# Reshaping a nanobody interface against a four-helix bundle

The target was a four-helix bundle protein from the FCB group, and the sequence used may represent one domain of it. The site comprised several helical segments, the loop at the amino terminus and a short loop between helices.

Target sequence: MNKSDFIEVLKQRTKQLAIDVIHMYDKIQKTDATRIIGRQLIRSVTSTAANYRATCIARSQKEFFSKISIVVEEADETLFWLEILKEANFASSETIDPLINETLEILKIMSKARKNAGNN

Starting nanobody (VHH): EVQLLESGGGLVQPGGSLRLSCAASGFTILIGAMSWVRQAPGKGPEWVSGILAVFGVIYYADSVKGRFTISRDNSKNTLYLQMNSLRAEDTAVYYCARSSLGKVDSLDYIDYRGQGTLVTVSS

The two are predicted to dock like this:
Amino acid sequence: MNKSDFIEVLKQRTKQLAIDVIHMYDKIQKTDATRIIGRQLIRSVTSTAANYRATCIARSQKEFFSKISIVVEEADETLFWLEILKEANFASSETIDPLINETLEILKIMSKARKNAGNN
Amino acid sequence: EVQLLESGGGLVQPGGSLRLSCAASGFTILIGAMSWVRQAPGKGPEWVSGILAVFGVIYYADSVKGRFTISRDNSKNTLYLQMNSLRAEDTAVYYCARSSLGKVDSLDYIDYRGQGTLVTVSS
């Protein structure tokens, strides 16, 4: 294992979060509400991962800022839908809290990168 | 055109300090995957330190951790390597490098490097 490959590790973390959210959604009871929420959740969490990959190939600071801003927005939306599922009692805390916590951590990392790209 | 120009090398006694600079042009070091690489006489290149400034991420080779500090000044588009507690085995030509694909902890994918600056540590 390389000492560190922050970029590749973060690509894997965002991808794994998307996979974990999909698996969680497959296991919850399907109602009209969970289907609507789930559609939005899966869109935003997969978009977070896909747009992070696009950010990694940005060629300018302006392009990086534009792409990472999308990642931040999609991660924040992912957090919102997870919170809705939890607060509406569609998933137990044991099941959903790890996903909320990982989403928060990813959001913090991406927000820091956006700030650094926007201030210079 | 991408250019990297190292400076600050010289002769220093063991235990001494030097600060290397790398002036970059043609790209911003803020989003670049930047590193210091060294090559001792008769040996292959060795990765020393790397930085992903936009993420606030810094890495060091075990051989230099605690003694060397990588930093940058974004307004001058300049990368630095502060080298303290120098040892004879730190003698090398030091290169500033940029890597594609965000690789900051290996020699792989270096797409640009400077001409190097010689650091000699001897009594």
């Amino acid at each position: 294992m390389n000492k560190s490959d922050f970029i590749e590790v973060l690509k894997q973390r965002t991808k794994q979060l998307a996979i974990d959210v999909i698996h969680m959604y497959d296991k919850i009871q399907k109602t009209d509400a969970t289907r609507i929420i789930g559609r939005q959740l899966i869109r935003s969490v997969t978009s977070t991962a896909a747009n992070y990959r696009a950010t990694c190939i940005a060629r300018s600071q302006k392009e990086f800022f534009s792409k990472i801003s999308i990642v931040v927005e999609e991660a924040d939306e992912t957090l919102f839908w997870l919170e809705i599922l939890k607060e509406a009692n569609f998933a137990s805390s044991e099941t959903i809290d790890p996903l909320i916590n990982e989403t928060l951590e990813i959001l913090k990392i991406m927000s820091k990168a956006r700030k650094n790209a926007g201030n210079n | 055109e991408v250019q990297l120009l190292e400076s600050g090398g010289g002769l220093v006694q063991p235990g001494g300090s030097l600060r290397l600079s790398c002036a970059a042009s043609g790209f911003t070091i803020l989003i670049g995957a930047m590193s210091w690489v060294r090559q001792a006489p008769g040996k292959g290149p060795e990765w020393v330190s790397g930085i992903l400034a936009v993420f606030g991420v810094i890495y060091y080779a075990d051989s230099v951790k605690g003694r060397f500090t990588i930093s940058r000044d974004n307004s001058k588009n300049t990368l630095y390597l502060q080298m303290n507690s120098l040892r004879a085995e730190d003698t090398a030509v030091y290169y500033c490098a940029r890597s594609s694909l965000g690789k900051v902890d290996s020699l792989d994918y270096i797409d640009y490097r400077g001409q190097g600056t010689l650091v000699t540590v001897s009594s």

Residues are numbered sequentially along each chain, not by an antibody convention. Each mutant was made from the best design so far, the incumbent, and compared with it. All structures and binding effects were computed and would need confirmation by experiment.

## G56E

Computed binding went up sharply with G56E, in CDR2. The starting nanobody had no reliably predicted binding position, whereas the mutant's E56 lay against target K112 and N116, forming a salt bridge with the lysine and a hydrogen bond with the asparagine. The carboxylate probably supplied an anchor that glycine could not. This mutant became the incumbent.

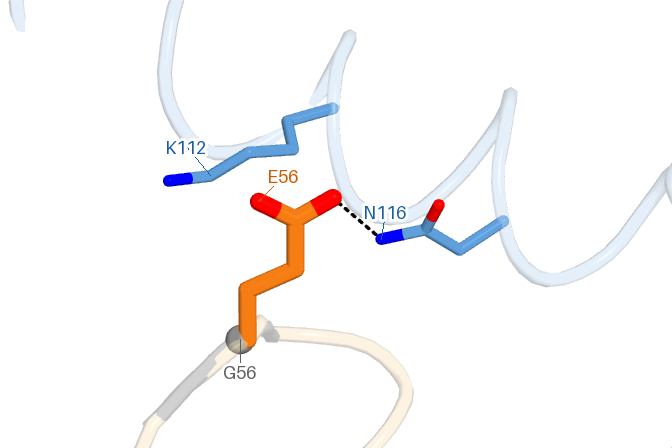
G56E beside target K112 and N116, with the old residue in gray, the new side chain in orange and target residues in blue. Throughout, dashed lines are the polar contacts of just the one model drawn; some don't hold up in repeat predictions, and the text doesn't count them.

## V54F + D105Q

The pair V54F + D105Q was predicted to be strongly deleterious and was discarded. In CDR2, V54 had packed against target F64, A113 and A117, with a backbone hydrogen bond to N116. In CDR3, D105 had hydrogen-bonded to the backbone of target K3 and S4. The mutant could not be placed reliably. Phenylalanine may have crowded the valine's niche, but the two effects were not separated.

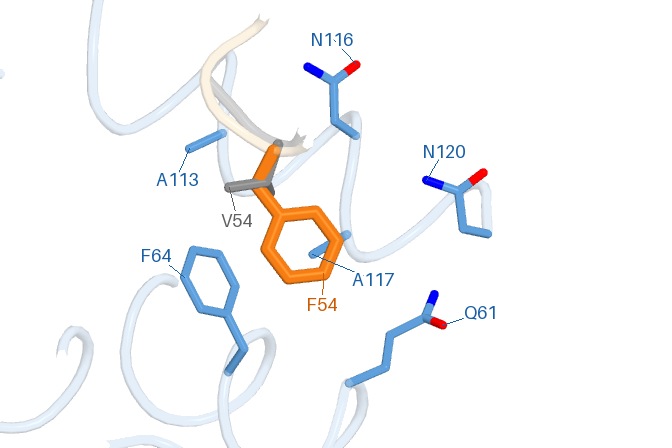
V54F with target residues including F64, A113, N116 and A117.

## L30Y + F55Y + G102D

With L30Y + F55Y + G102D, computed binding went down, and the incumbent stayed. Binder F55 had occupied a largely nonpolar patch formed by target F6, I7, L10, Y52, F64, I109 and A113. Binder L30 had touched target Q61, while G102 only grazed target D5 and I7. No dependable complex emerged. Burying a tyrosine hydroxyl in the patch could have been costly, although either accompanying replacement might have contributed.

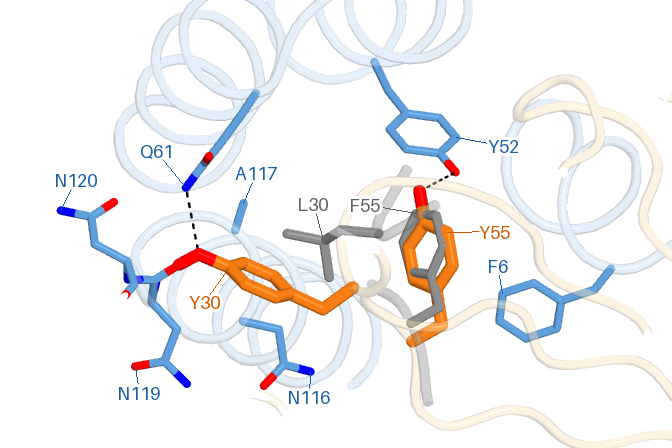
F55Y and L30Y with target residues including F6, Y52, Q61 and N116.

## S100T

S100T, in CDR3, was predicted to be neutral and was not retained. Neither serine nor threonine made a persistent target contact here. Binder Y59 and D105 gained contacts with target S4, but these brought no evident advantage.

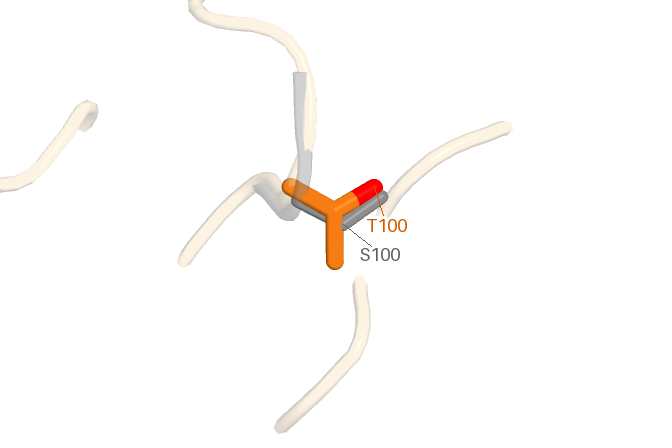
S100T, with no target residue near enough to be drawn.

## I31V + Y109G

Computed binding fell with I31V + Y109G, so the pair was set aside. In CDR1, I31 had touched target S60 and F64, and the shorter valine kept only F64. Binder position 109, in CDR3, had no lasting target contact before or after. Glycine there may have loosened the loop, so the decline could not be assigned to the lost contact.

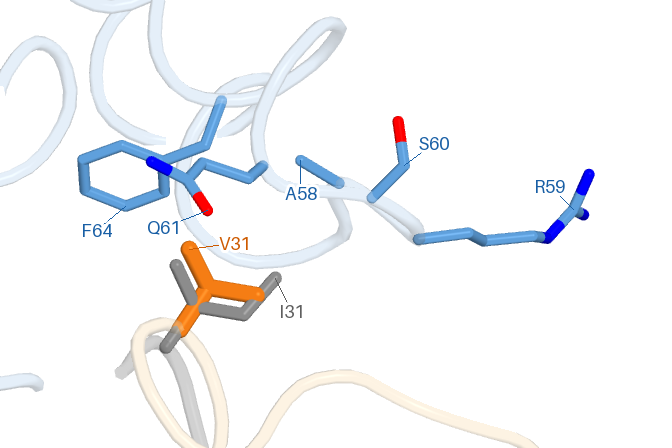
I31V beside target A58, R59, S60, Q61 and F64.

## T28L + F55L + V57L

A large drop in computed binding followed T28L + F55L + V57L, leaving the incumbent in place. Binder T28 had only brushed target Q61, but F55 had covered the nonpolar patch and V57 had rested on target F6. The mutant had no well-defined binding position. Leucine at 55 preserved hydrophobicity but lacked the ring's broad face, a plausible though unisolated cause.

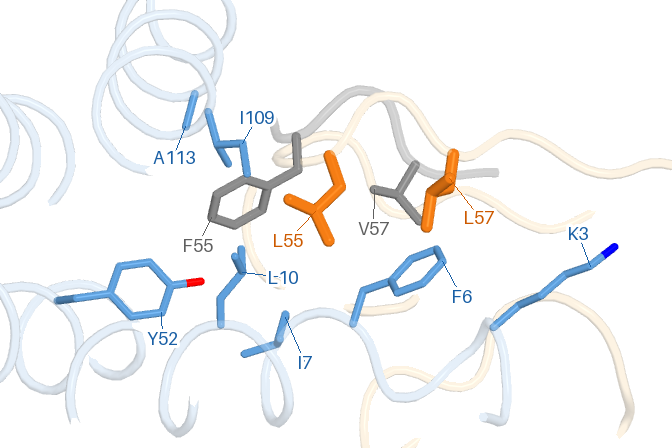
F55L and V57L with target residues including F6, I7, Y52 and I109.

## I31V + S100T + G102D

The combination I31V + S100T + G102D was predicted to be beneficial and became the incumbent. Binder V31 kept the contacts with target S60 and F64 and added Q61. T100, unlike the serine, packed against target I57 and R59. Where glycine had scarcely touched, D102 formed a salt bridge with target K11, despite the like charge of E8 nearby.

Elsewhere, binder Y59 and R98 gained hydrogen bonds to the backbones of target F6 and R59, respectively, though the two arginines came close. Binder L30 lost target Q61, and F55 lost target Y52 and F64. Each replacement had appeared earlier in a mutant that brought no gain, suggesting that their value depended on context.

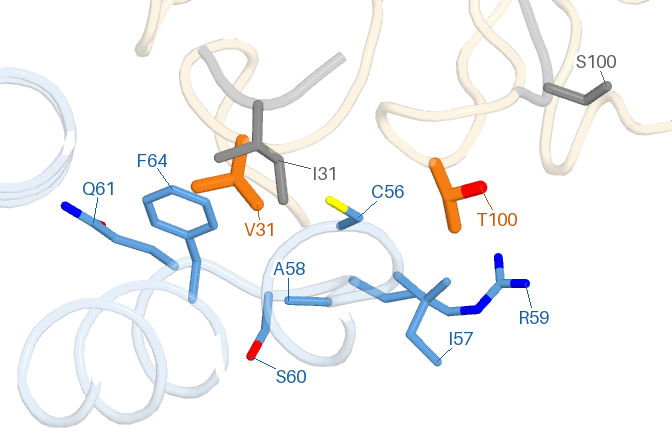
I31V and S100T with target residues including I57, R59, Q61 and F64.

## V31L + T100S + L101P

V31L + T100S + L101P lowered computed binding and was dropped. Binder L31 retained valine's partners, but S100 lost target I57 and R59. Binder L101 had packed against target I7, C56 and F64 and shared a backbone hydrogen bond with C56; proline merely grazed I7. Proline restricts the backbone and lacks an amide hydrogen, which may have disrupted this pairing. The salt bridge from binder E56 to target K112 also disappeared.

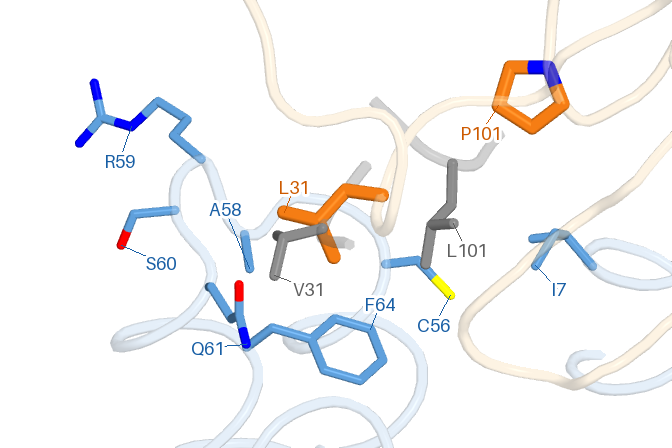
V31L and L101P with target residues including I7, C56, Q61 and F64.

## G32F

Computed binding rose with G32F, in CDR1, and the replacement was carried forward. Glycine had made no persistent contact, whereas phenylalanine lay against target R59. An aromatic face suits both the flat guanidinium group and the aliphatic stem of arginine. This gain apparently outweighed the loss of binder V31's contact with target S60, F55's with target L10, and R98's hydrogen bond to the target backbone.

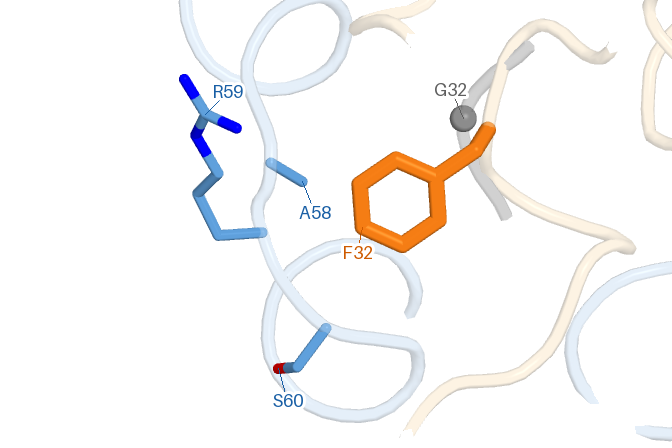
G32F beside target A58, R59 and S60.

## F32Y + F55R + D111L

The prediction for F32Y + F55R + D111L was strongly deleterious, and the incumbent stood. Binder F32 had packed against target R59, D111 in CDR3 had formed a salt bridge with that arginine, and F55 had sat on the nonpolar patch. No reliable complex was obtained. Putting a charge into the patch and removing the arginine's acidic partner were both plausible causes.

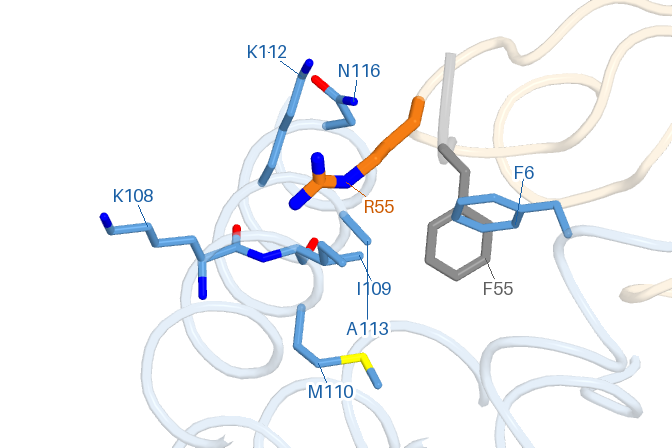
F55R, with the mutant superimposed on the earlier design's pose, near target residues including F6, I109, K112 and A113.

## D105G

On its own, D105G sent computed binding down steeply and was rejected. Binder D105 had touched target N2 and K3 and hydrogen-bonded to the backbone of K3 and S4. With glycine, the nanobody's placement became uncertain. Removing the side chain altogether may have both released the target's amino terminus and made CDR3 too flexible.

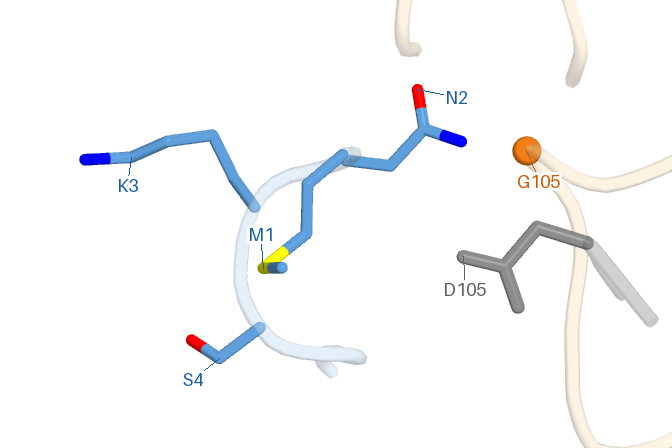
D105G beside target M1, N2, K3 and S4.

## V104I + Y109A

V104I + Y109A, both in CDR3, raised computed binding and gave a new incumbent. Binder V104 had touched target S4, but isoleucine had no steady partner, and position 109 had none before or after. The contacts did not explain the improvement.

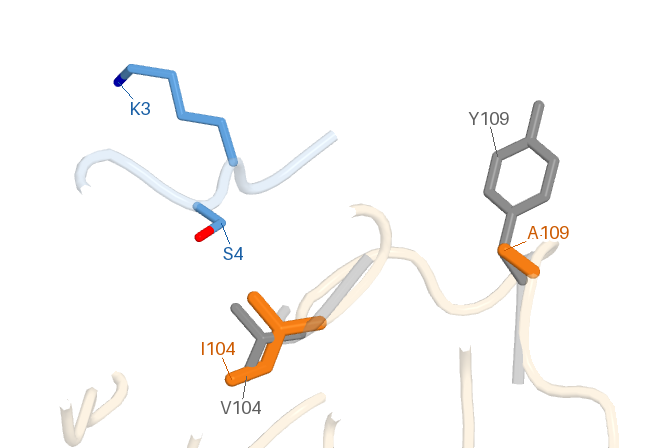
V104I and Y109A with target K3 and S4.

## F55H + Y59L

In CDR2, F55H + Y59L was predicted to be highly deleterious and was not kept. Binder F55 had contacted target F6, I7, I109 and A113. Histidine retained only F6 of these, while touching and hydrogen-bonding to target Y52. Binder Y59 had hydrogen-bonded to the backbone of target F6, whereas leucine simply rested against S4. Binder D102 also lost its backbone hydrogen bond with target C56. The new polar contact apparently could not repay these combined losses.

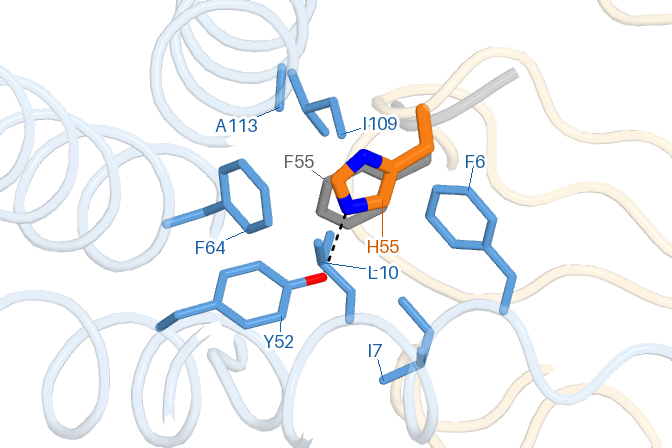
F55H with target residues including F6, I7, Y52, I109 and A113.

## L30I + D105L

Computed binding went up with L30I + D105L, and both replacements entered the incumbent. Binder residue 30 moved from target N120 to N116, and residue 105 from target K3 to D5. Binder V31 gained target A117, while D102 lost its salt bridge with target K11. Better CDR1 packing or the removal of a negative charge near target D5 might have helped, but neither was tested alone.

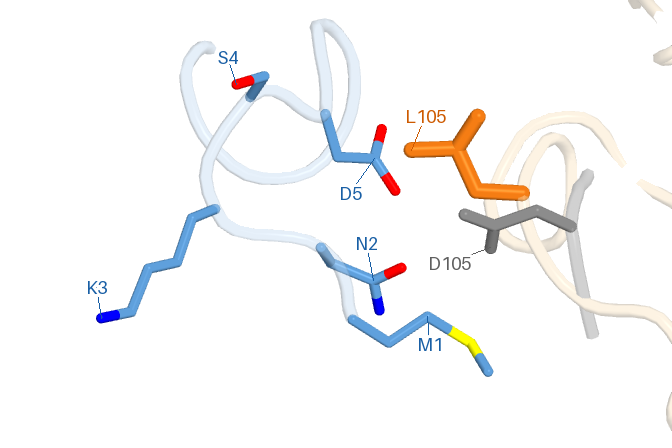
D105L beside target residues M1 through D5.

## E56Q + L105Y

E56Q + L105Y left computed binding essentially unchanged, so the incumbent remained. Binder E56 had formed a salt bridge with target K112 and a hydrogen bond with N116; glutamine instead hydrogen-bonded to K112. Tyrosine at binder position 105 touched target D5, as leucine had. Unless the effects cancelled, an uncharged polar partner for the lysine was sufficient.

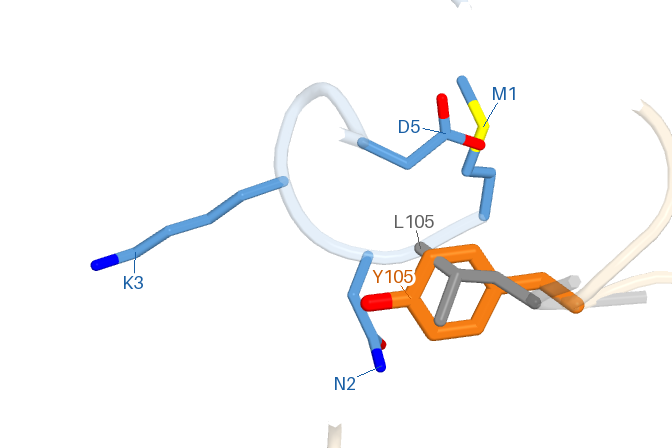
L105Y beside target M1, N2, K3 and D5.

## I30S + F32L

The CDR1 pair I30S + F32L was predicted to be neutral and was not adopted. Serine only skimmed target N116, against which isoleucine had packed, while leucine preserved the contact with target R59. This suggested that bulk at binder position 30 and aromaticity at 32 were dispensable.

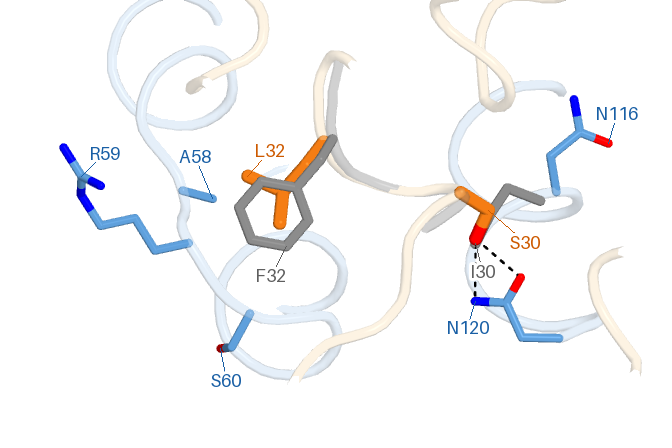
F32L and I30S with target residues including R59, S60 and N116.

## The resulting design

The best design carried L30I + I31V + G32F + G56E + S100T + G102D + V104I + D105L + Y109A. Its computed binding was far above that of the starting nanobody, and its interface was predicted with confidence.

Final sequence: EVQLLESGGGLVQPGGSLRLSCAASGFTIIVFAMSWVRQAPGKGPEWVSGILAVFEVIYYADSVKGRFTISRDNSKNTLYLQMNSLRAEDTAVYYCARSTLDKILSLDAIDYRGQGTLVTVSS

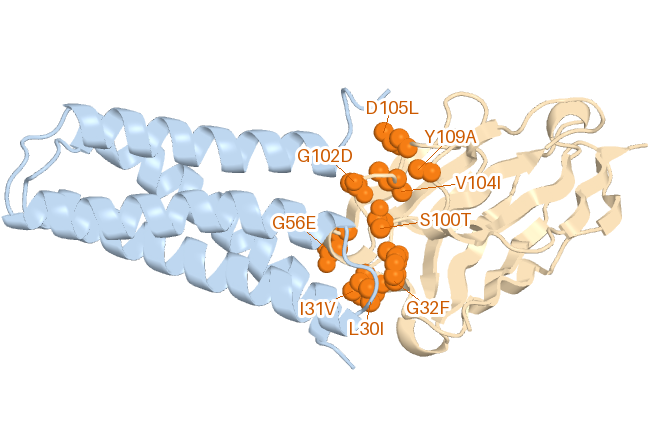
The whole final complex, with the target in pale blue, the binder in pale orange and side chains that differ from the start as orange spheres.

## What the predictions favored

The predictions favored a hydrophobic center in CDR2. Binder F55 covered target F6, I7, Y52, I109 and A113, the compact V54 fitted against target F64, A113 and A117, and binder L52 and V57 added packing on target F6. At the rim, they favored glutamate, or possibly glutamine, at binder position 56 facing target K112, with binder Y59 hydrogen-bonding to the target backbone.

A second group gripped the target segment from C56 to R59. Binder L101 supplied nonpolar packing and, with D102, backbone hydrogen bonds to target C56. Target R59 was met by binder T100, a sizable nonpolar side chain at 32 and the acidic D111. Nearby, binder V31 packed against target Q61, F64 and A117. Beside target D5, binder position 105 accommodated leucine or tyrosine.

The clearest single replacement to avoid was glycine at binder position 105. Computed binding also went down in every mutant that replaced F55, and in those that enlarged V54, put proline at 101 or glycine at 109, or replaced Y59 or D111. Those changes always came with others, so their individual costs remained inferences.